Substitutions in a minibinder against a bacterial TfoX N-terminal domain

The binder covers a surface of a bacterial TfoX N-terminal domain-containing protein where a strand, helices and nearby loops come together. Aromatic rings and a proline offer nonpolar surface there, while lysines and arginines supply positive charge.

Target sequence: MVLSRDQIVERMEKLAKGESLRFAIPDTFGGGVAVIQLNPAEGKKFLLWVGKDEGAAMNSKPYWEQDKAKPIAKWVADRVGDLMG

Starting minibinder, 94 residues: SALIRRSRRAIAAFLRDPRRGIRPLFRSARFLSYLKVSEMSREGRRDTLGVAEAILAILEDLEAKGDYADEEVEIGVEVYIFNLRHLIAEIRAA

Predicted starting complex, target first:
């Protein structure tokens, strides 16, 4: 399911700790997986993880740490992120 | 590549007149989503680096001034700065 930026923001604002939003990025837009979650530690509110699959993404350094939902949501929407399960 | 060609018009317009060109640049923001540095020639990487650094410098100046026409421009500036910093770092590491 491909969401607009504003739809992604809506989902992000409803995230609880321990939940994540997972997006498949089409090969034509760079490929891989993006995962958005609340930061479990002190610091920026949201974490964006990027990798070839979910395991690789989340075993690396966070790709982007950001207090605001809209920049991360735009990043995913620009790549036509397809919401996974 | 075709991704760079699609974006060339928007980039040129932005470099000539940043305030008028910024929205077209952001509408073509997908060019950053398609760039695969590993598939670029050495010359392509060098040219892209020069353009990326020029765009980044202008966007950082706009961010420092904080005088955005609207929220969409503000969001775009933040995302593009982030994307360009990553692209530049990837090219320099190649």
């Amino acid at each position: 399911m491909v969401l607009s930026r504003d739809q992604i923001v809506e989902r992000m604002e409803k995230l609880a700790k321990g939940e994540s939003l997972r997006f498949a990025i089409p090969d034509t837009f760079g490929g891989g997986v993006a995962v958005i979650q609340l930061n479990p530690a002190e610091g920026k509110k949201f974490l964006l993880w990027v990798g070839k699959d979910e395991g690789a993404a989340m075993n690396s350094k966070p790709y982007w740490e950001q207090d605001k939902a809209k920049p991360i949501a735009k990043w995913v929407a620009d790549r036509v992120g397809d919401l996974m399960g | 590549s075709a991704l760079i060609r699609r974006s060339r018009r928007a980039i040129a317009a932005f470099l000539r007149d940043p305030r008028r060109g910024i929205r077209p640049l952001f509408r073509s923001a997908r060019f950053l989503s398609y760039l695969k540095v590993s598939e670029m020639s050495r010359e392509g990487r060098r040219d892209t680096l020069g353009v990326a650094e020029a765009i980044l410098a202008i966007l950082e100046d706009l961010e420092a001034k904080g005088d955005y026409a609207d929220e969409e421009v503000e969001i775009g500036v933040e995302v593009y700065i982030f994307n360009l910093r990553h692209l530049i770092a990837e090219i320099r590491a190649a």

The binder meets this surface mainly through helix 4, while its Tyr34, in helix 2, rests against target Thr28 and Phe29. Every structure and every effect on binding described here comes from computation, not experiment. Each design is made from the running best, initially the starting sequence.

1. The predicted binding call for Ile75 to Asp is a large loss. In binder helix 4, the isoleucine lies against target Lys70 and Lys74. Aspartate might seem to suit lysines, but their long hydrocarbon stems may prefer a nonpolar partner. The variant cannot be placed reliably on the target and is dropped.

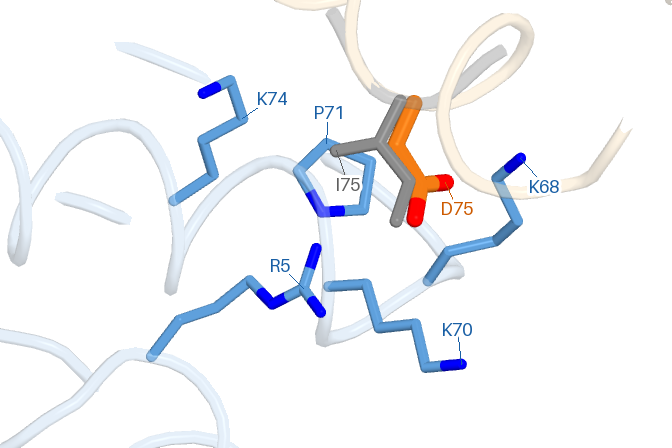
Ile75 to Asp near target Lys70, Pro71 and Lys74, with the old side chain gray, the new one orange and target residues blue. The close-ups each come from a single predicted structure, whose polar contacts are dashed; the discussion ignores those that don't recur across predictions.

2. After Glu78 to Trp, Val79 to Met and Asn83 to Trp, predicted binding is sharply reduced. Originally, these helix 4 residues reach target Gln66, Lys68, Pro71, Lys74 and Trp75. Larger side chains may crowd that surface while sacrificing polar bonds, but no dependable complex emerges and no single substitution can be blamed.

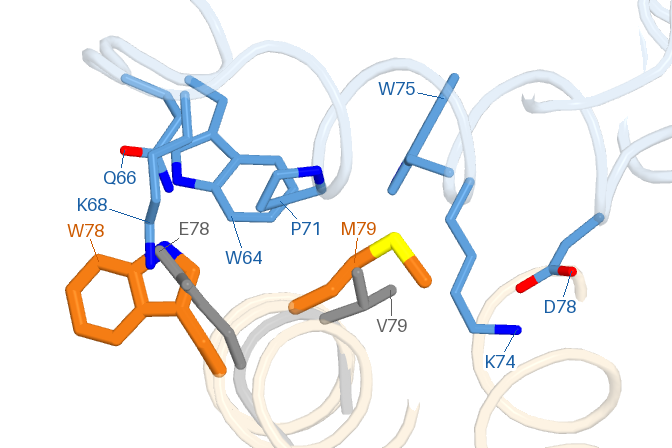
Glu78 to Trp and Val79 to Met, overlaid on the earlier pose near target Gln66, Lys68, Pro71 and Lys74.

3. The model says Glu71 to Phe greatly weakens the interface. This helix 4 glutamate lies along target Lys70 and forms a salt bridge with it. Phenylalanine cannot pair with the charge, a likely cost, although its own contacts remain uncertain.

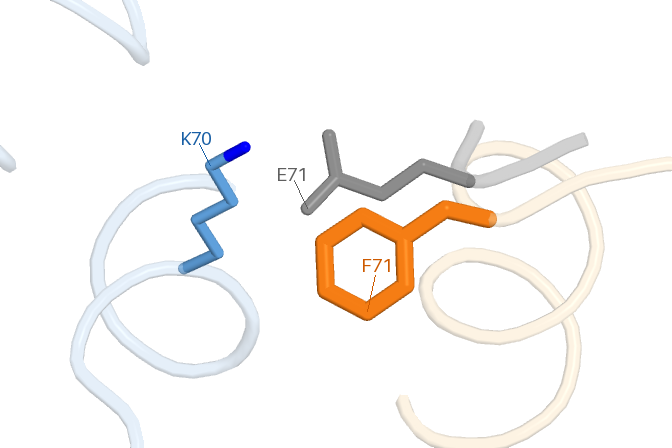
Glu71 to Phe beside target Lys70.

4. Versus the running best, the design with Ser33 to His, Glu78 to Arg and Phe82 to Tyr is predicted to bind far more weakly. Binder Ser33, in helix 2, only grazes the target, whereas Phe82 nestles among target Tyr63, Trp64 and Trp75. Arginine at 78 could repel target Lys68, but without a trustworthy structure or separate tests the cause stays open.

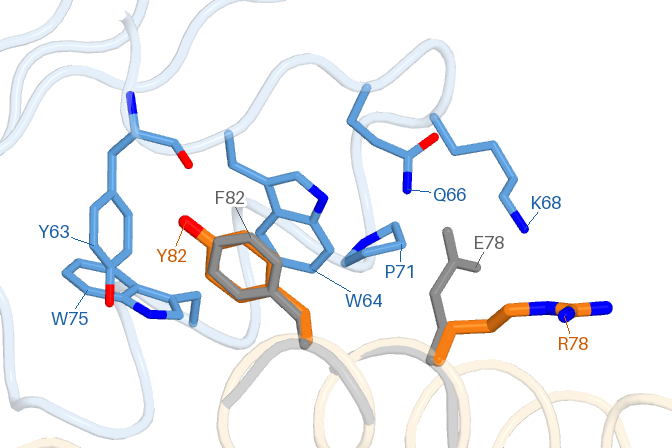
Phe82 to Tyr and Glu78 to Arg, overlaid on the earlier pose near target Tyr63, Trp64, Lys68 and Trp75.

5. The computed call for Glu78 to Phe is a large loss. The glutamate hydrogen-bonds to target Gln66, pairs with target Lys68 and touches target Pro71. A phenyl ring could replace only the nonpolar contact, which may explain why no convincing bound arrangement appears.

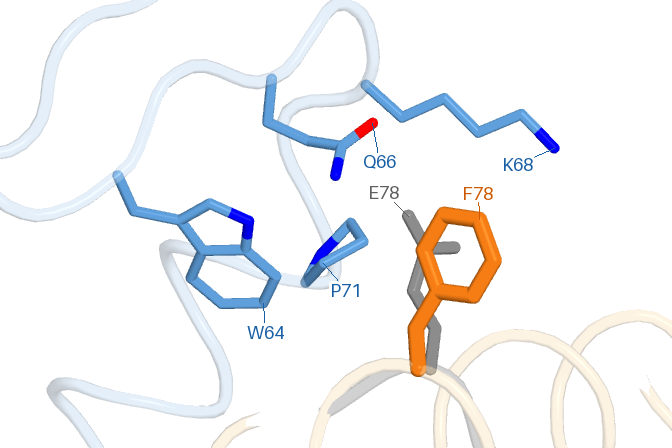
Glu78 to Phe among target Trp64, Gln66, Lys68 and Pro71.

6. After Phe26 to Arg, Glu74 to Lys and Glu78 to Gln, binding is expected to fall steeply. Binder Phe26, in helix 2, has no persistent target contact, and binder Glu74 just brushes target Lys68. The changes at 74 and 78 make helix 4 more positive near that lysine, plausibly an unfavorable shift, though the new geometry is unresolved.

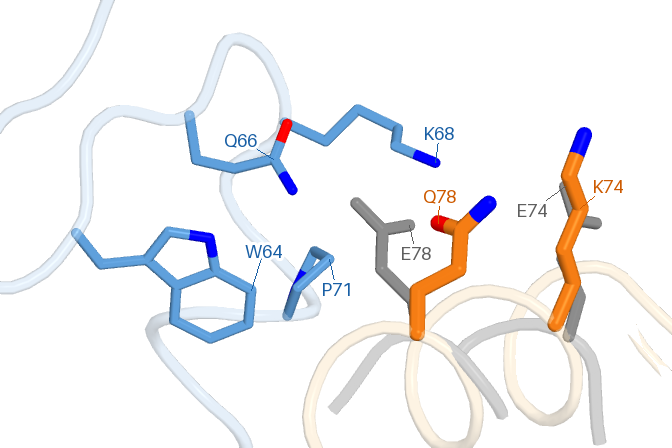
Glu78 to Gln and Glu74 to Lys, overlaid on the earlier pose near target Gln66 and Lys68.

7. According to the model, Ile75 to Trp severely weakens the interface. The isoleucine's fit against target Lys70 and Lys74 gives way to an uncertain placement. Since both a small acid and a large aromatic fare badly, this position seems to favor a nonpolar side chain of moderate size.

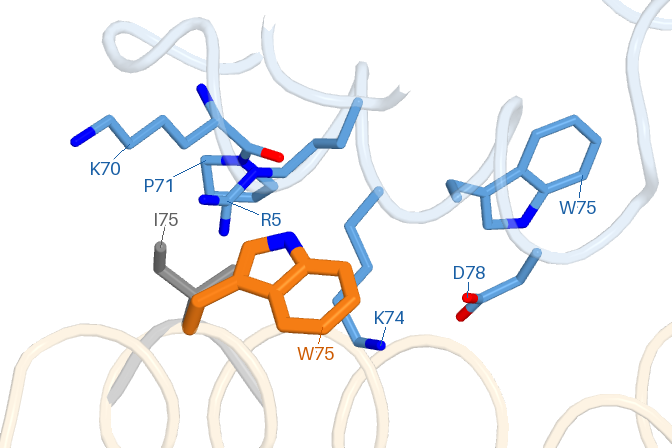
Ile75 to Trp, overlaid on the earlier pose near target Lys70, Pro71 and Lys74.

8. Against the running best, the Val79 to Gln variant is modelled as much the weaker binder. Valine sits against target Pro71 and Lys74. A longer, polar side chain is probably hard to bury there, although no reliable complex shows where it goes.

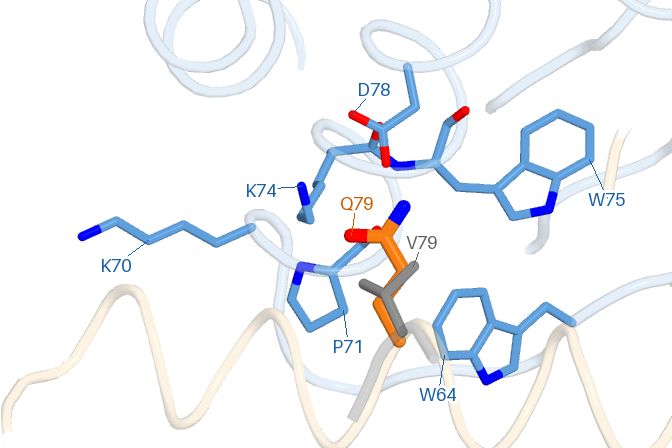
Val79 to Gln, overlaid on the earlier pose near target Pro71, Lys74 and Trp75.

9. For Glu78 to Ala, the predicted call is a large loss. Alanine still touches target Pro71 but gives up the hydrogen bond to target Gln66 and the salt bridge to target Lys68. Binder Arg30, Glu74 and Asn83 gain contacts with target Phe29, Lys68 and Arg79, respectively, without making up the difference. Because alanine adds no bulk, the result points to the carboxylate itself.

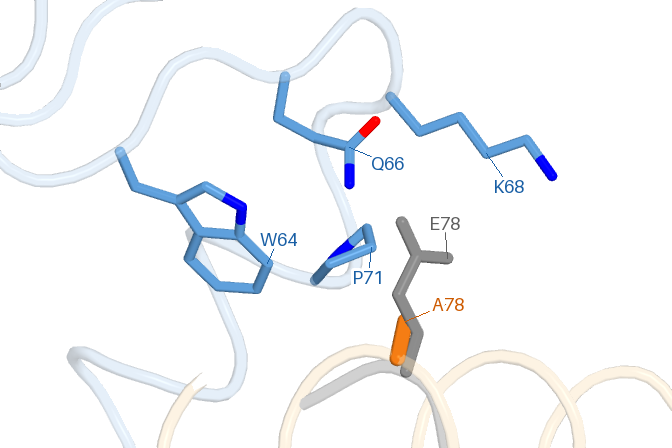
Glu78 to Ala among target Trp64, Gln66, Lys68 and Pro71.

10. After Ala29 to Arg, Glu72 to Asp and Asn83 to Phe, computed binding is greatly reduced. Binder position 29, in helix 2, makes no lasting contact before or after, and Asp72 preserves the salt bridge to target Arg5. Phe83 loses the hydrogen bond to target Trp75 and merely skims target Arg79, making it the likeliest, though unproven, cause.

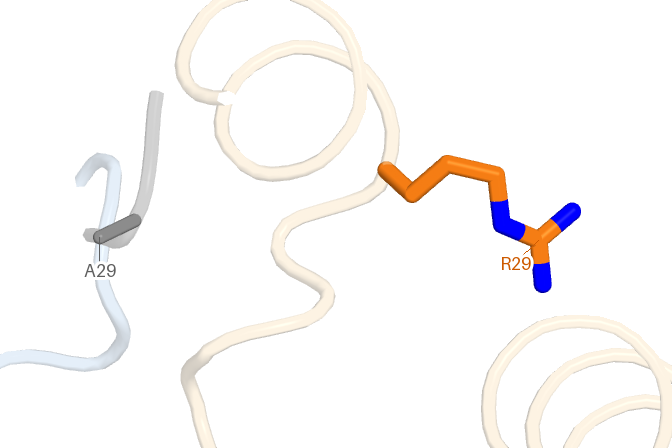
Ala29 to Arg, with the old binder overlaid on the new pose and no target residue close enough to draw.

11. The model indicates that Glu71 to Asn weakens the interface substantially. Asparagine is polar but shorter and neutral, and the variant finds no well-defined position. Together with design 3, this suggests that pairing with target Lys70 takes glutamate's charge, its reach, or both.

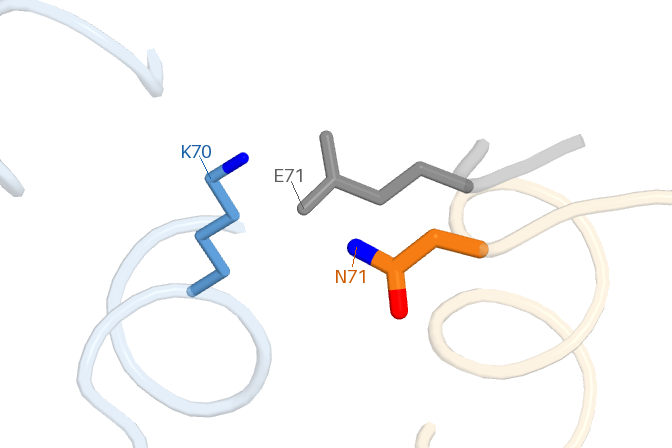
Glu71 to Asn beside target Lys70.

12. Versus the running best, the design with Glu78 to Thr, Val79 to Trp and His86 to Tyr is expected to bind far less well. It removes the acid facing target Lys68 and enlarges the residues against target Pro71 and, farther along helix 4, target Tyr63. Lost charge and crowding may both contribute, but the complex is too uncertain to tell.

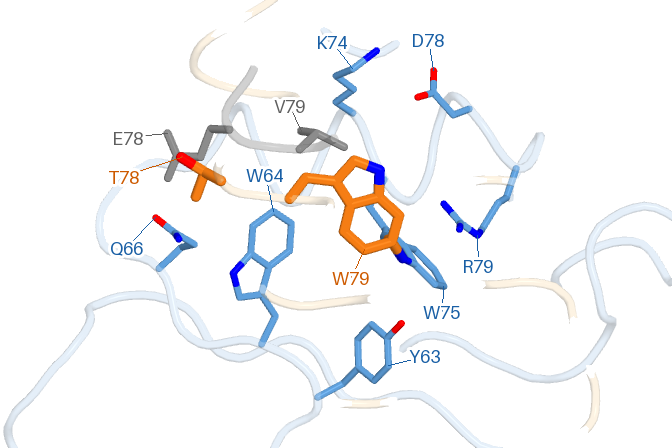
Val79 to Trp and Glu78 to Thr near target Trp64, Gln66, Lys74 and Trp75.

13. The modelled call for Glu71 to Pro, Glu74 to Gln and Phe82 to Gln is a large loss. The acid paired with target Lys70 disappears, as does the ring among the target's aromatics, and proline may disturb helix 4. No credible pose distinguishes these effects. The starting sequence remains the running best.

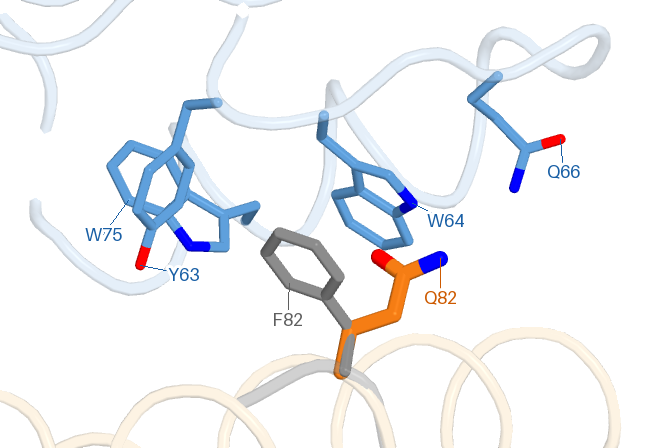
Phe82 to Gln, overlaid on the earlier pose near target Tyr63, Trp64 and Trp75.

14. After Glu63 to Arg, predicted binding is greatly improved. This binder position lies in helix 3, and neither side chain holds a contact with the target. Elsewhere, binder Ser33 gains a hydrogen bond to target Arg79, while binder Tyr34 settles against target Asp78 and hydrogen-bonds to its backbone. Helix 2 may be better seated, but the contacts do not explain how the substitution brings this about. Arg63 is carried forward.

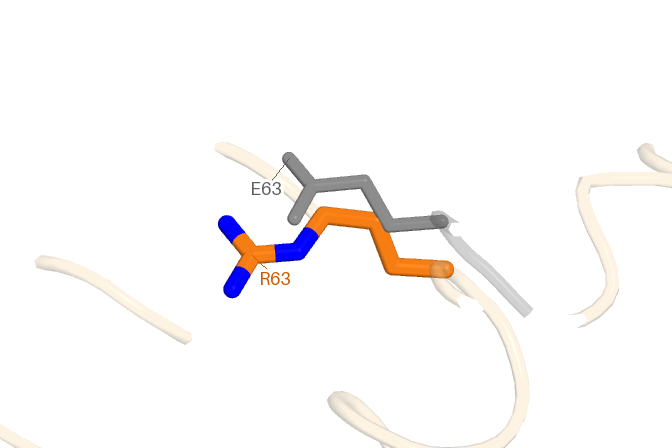
Glu63 to Arg, with no target residue close enough to draw.

15. The model says Phe82 to His greatly weakens the interface. Histidine stays against target Tyr63 and Trp64 and hydrogen-bonds to the backbone of that tyrosine, but loses contact with target Trp75. Binder Glu74 and Asn83 gain polar links to target Lys68 and Arg79, respectively. However, binder Arg30 leaves target Asp78, and the hydrogen bonds from binder Ser33 and Tyr34 vanish. The loosening of helix 2 may outweigh the gains, and the design is set aside.

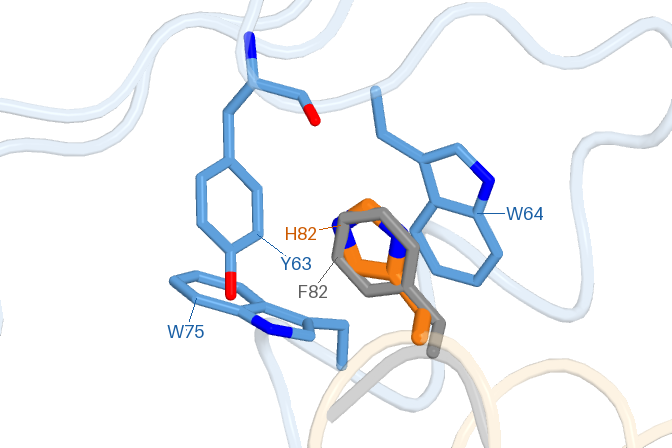
Phe82 to His among target Tyr63, Trp64 and Trp75.

16. Versus the running best, the design with Phe31 to Leu, Arg63 to Glu and Asn83 to Asp is predicted to be about as good a binder. Binder positions 31 and 63 have no regular target partners. Asp83 keeps the hydrogen bond to target Trp75 and adds a salt bridge to target Arg79. That pairing may offset the reversal of design 14, although Leu31 could also contribute. The running best stands.

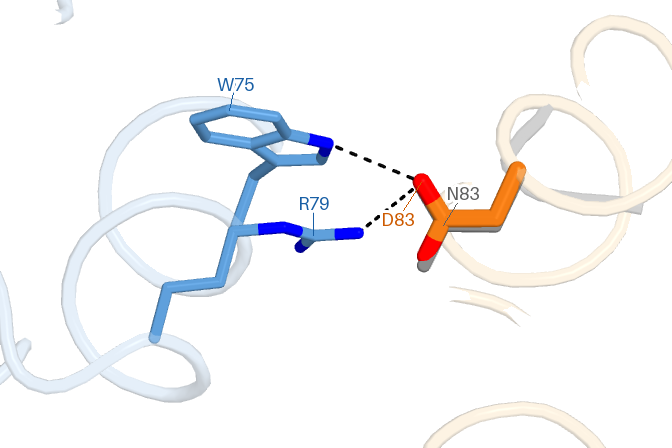
Asn83 to Asp beside target Trp75 and Arg79.

17. The computed call for Leu62 to Lys, Phe82 to Thr and Asn83 to Asp is essentially no change. Binder position 62, in helix 3, stays out of steady contact. Thr82 leaves target Trp75 but still touches target Tyr63 and Trp64, hydrogen-bonding to the latter. Binder Asp83 hydrogen-bonds to target Tyr63 and Trp75 and pairs with target Arg79. Among other shifts, binder Glu72 gains a salt bridge to target Lys74, while binder Glu78 loses its bond to target Gln66. Gains and losses appear to cancel, and nothing is carried forward.

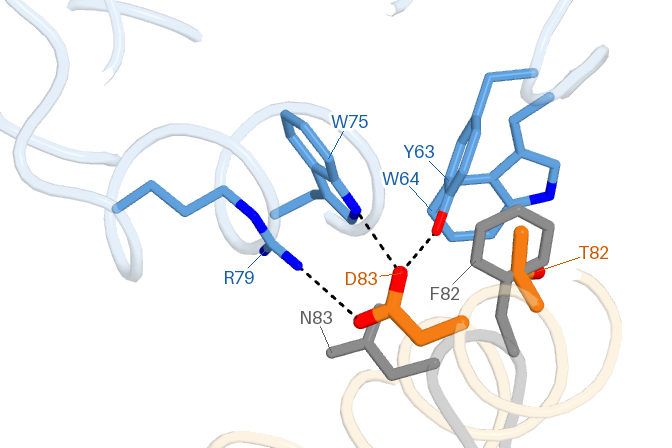
Phe82 to Thr and Asn83 to Asp near target Tyr63, Trp64, Trp75 and Arg79.

18. After Glu72 to Asp, Phe82 to His and Asn83 to Thr, predicted binding is improved. Asp72 retains the salt bridge to target Arg5. His82 rests against target Tyr63 and Trp64, hydrogen-bonding to the tyrosine's backbone and to the tryptophan, while Thr83 gives up the bond to target Trp75 and makes only glancing contact. Binder Glu78 and Val79 gain packing against target Trp64 and Trp75, respectively, and binder His86 bonds to the target Tyr63 backbone. Since His82 alone fares badly, its value apparently depends on its companions, perhaps the neighboring threonine. All three substitutions are kept.

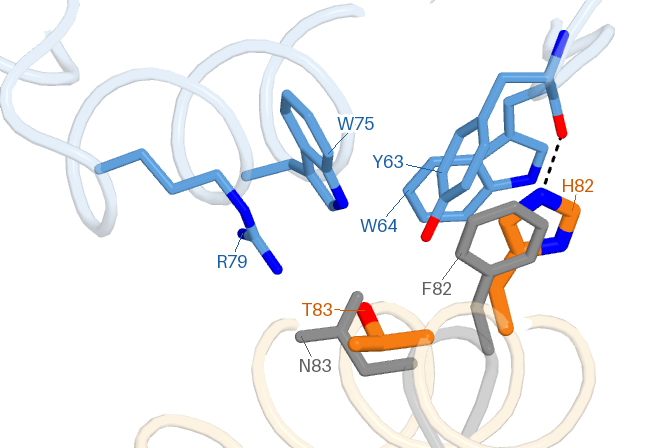
Phe82 to His and Asn83 to Thr near target Tyr63, Trp64, Trp75 and Arg79.

Design 18 is the best overall and is predicted to bind far better than the start. It carries Glu63 to Arg, Glu72 to Asp, Phe82 to His and Asn83 to Thr.

Final sequence: SALIRRSRRAIAAFLRDPRRGIRPLFRSARFLSYLKVSEMSREGRRDTLGVAEAILAILEDLRAKGDYADEDVEIGVEVYIHTLRHLIAEIRAA

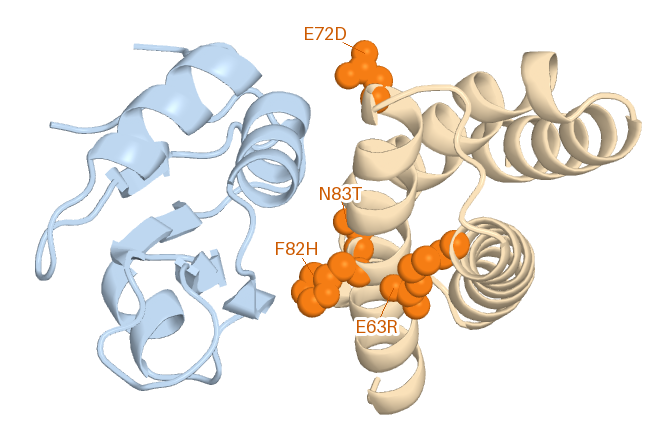
The whole final complex, with the target pale blue, the binder pale orange and side chains that differ from the start as orange spheres.

The predictions favor a helix 4 that answers the target's positive charges with acids: glutamate at 71 for target Lys70, glutamate at 78 for target Lys68 and Gln66, and either acid at 72 for target Arg5. Among these, compact nonpolar Ile75 and Val79 cover the target surface around Lys70, Pro71 and Lys74. In the final model, binder Tyr80 also hydrogen-bonds to target Lys74 and Asp78.

At the target's aromatic patch, binder positions 82 and 83 are best chosen together. Phenylalanine works with asparagine or aspartate, while the most favored design pairs His82 with Thr83 and uses both His82 and His86 to bond to the target strand's backbone. Helix 2 adds support, with binder Arg30, Ser33 and Tyr34 engaging target Asp78 and Arg79. Arginine at binder position 63 is favored as well, for reasons that remain unclear.

The predictions argue against removing the acids at 71 or 78, putting polar or bulky residues at 75 or 79, and introducing His82 alone. Large aromatics at 83 also look unpromising, although they appear only alongside other substitutions.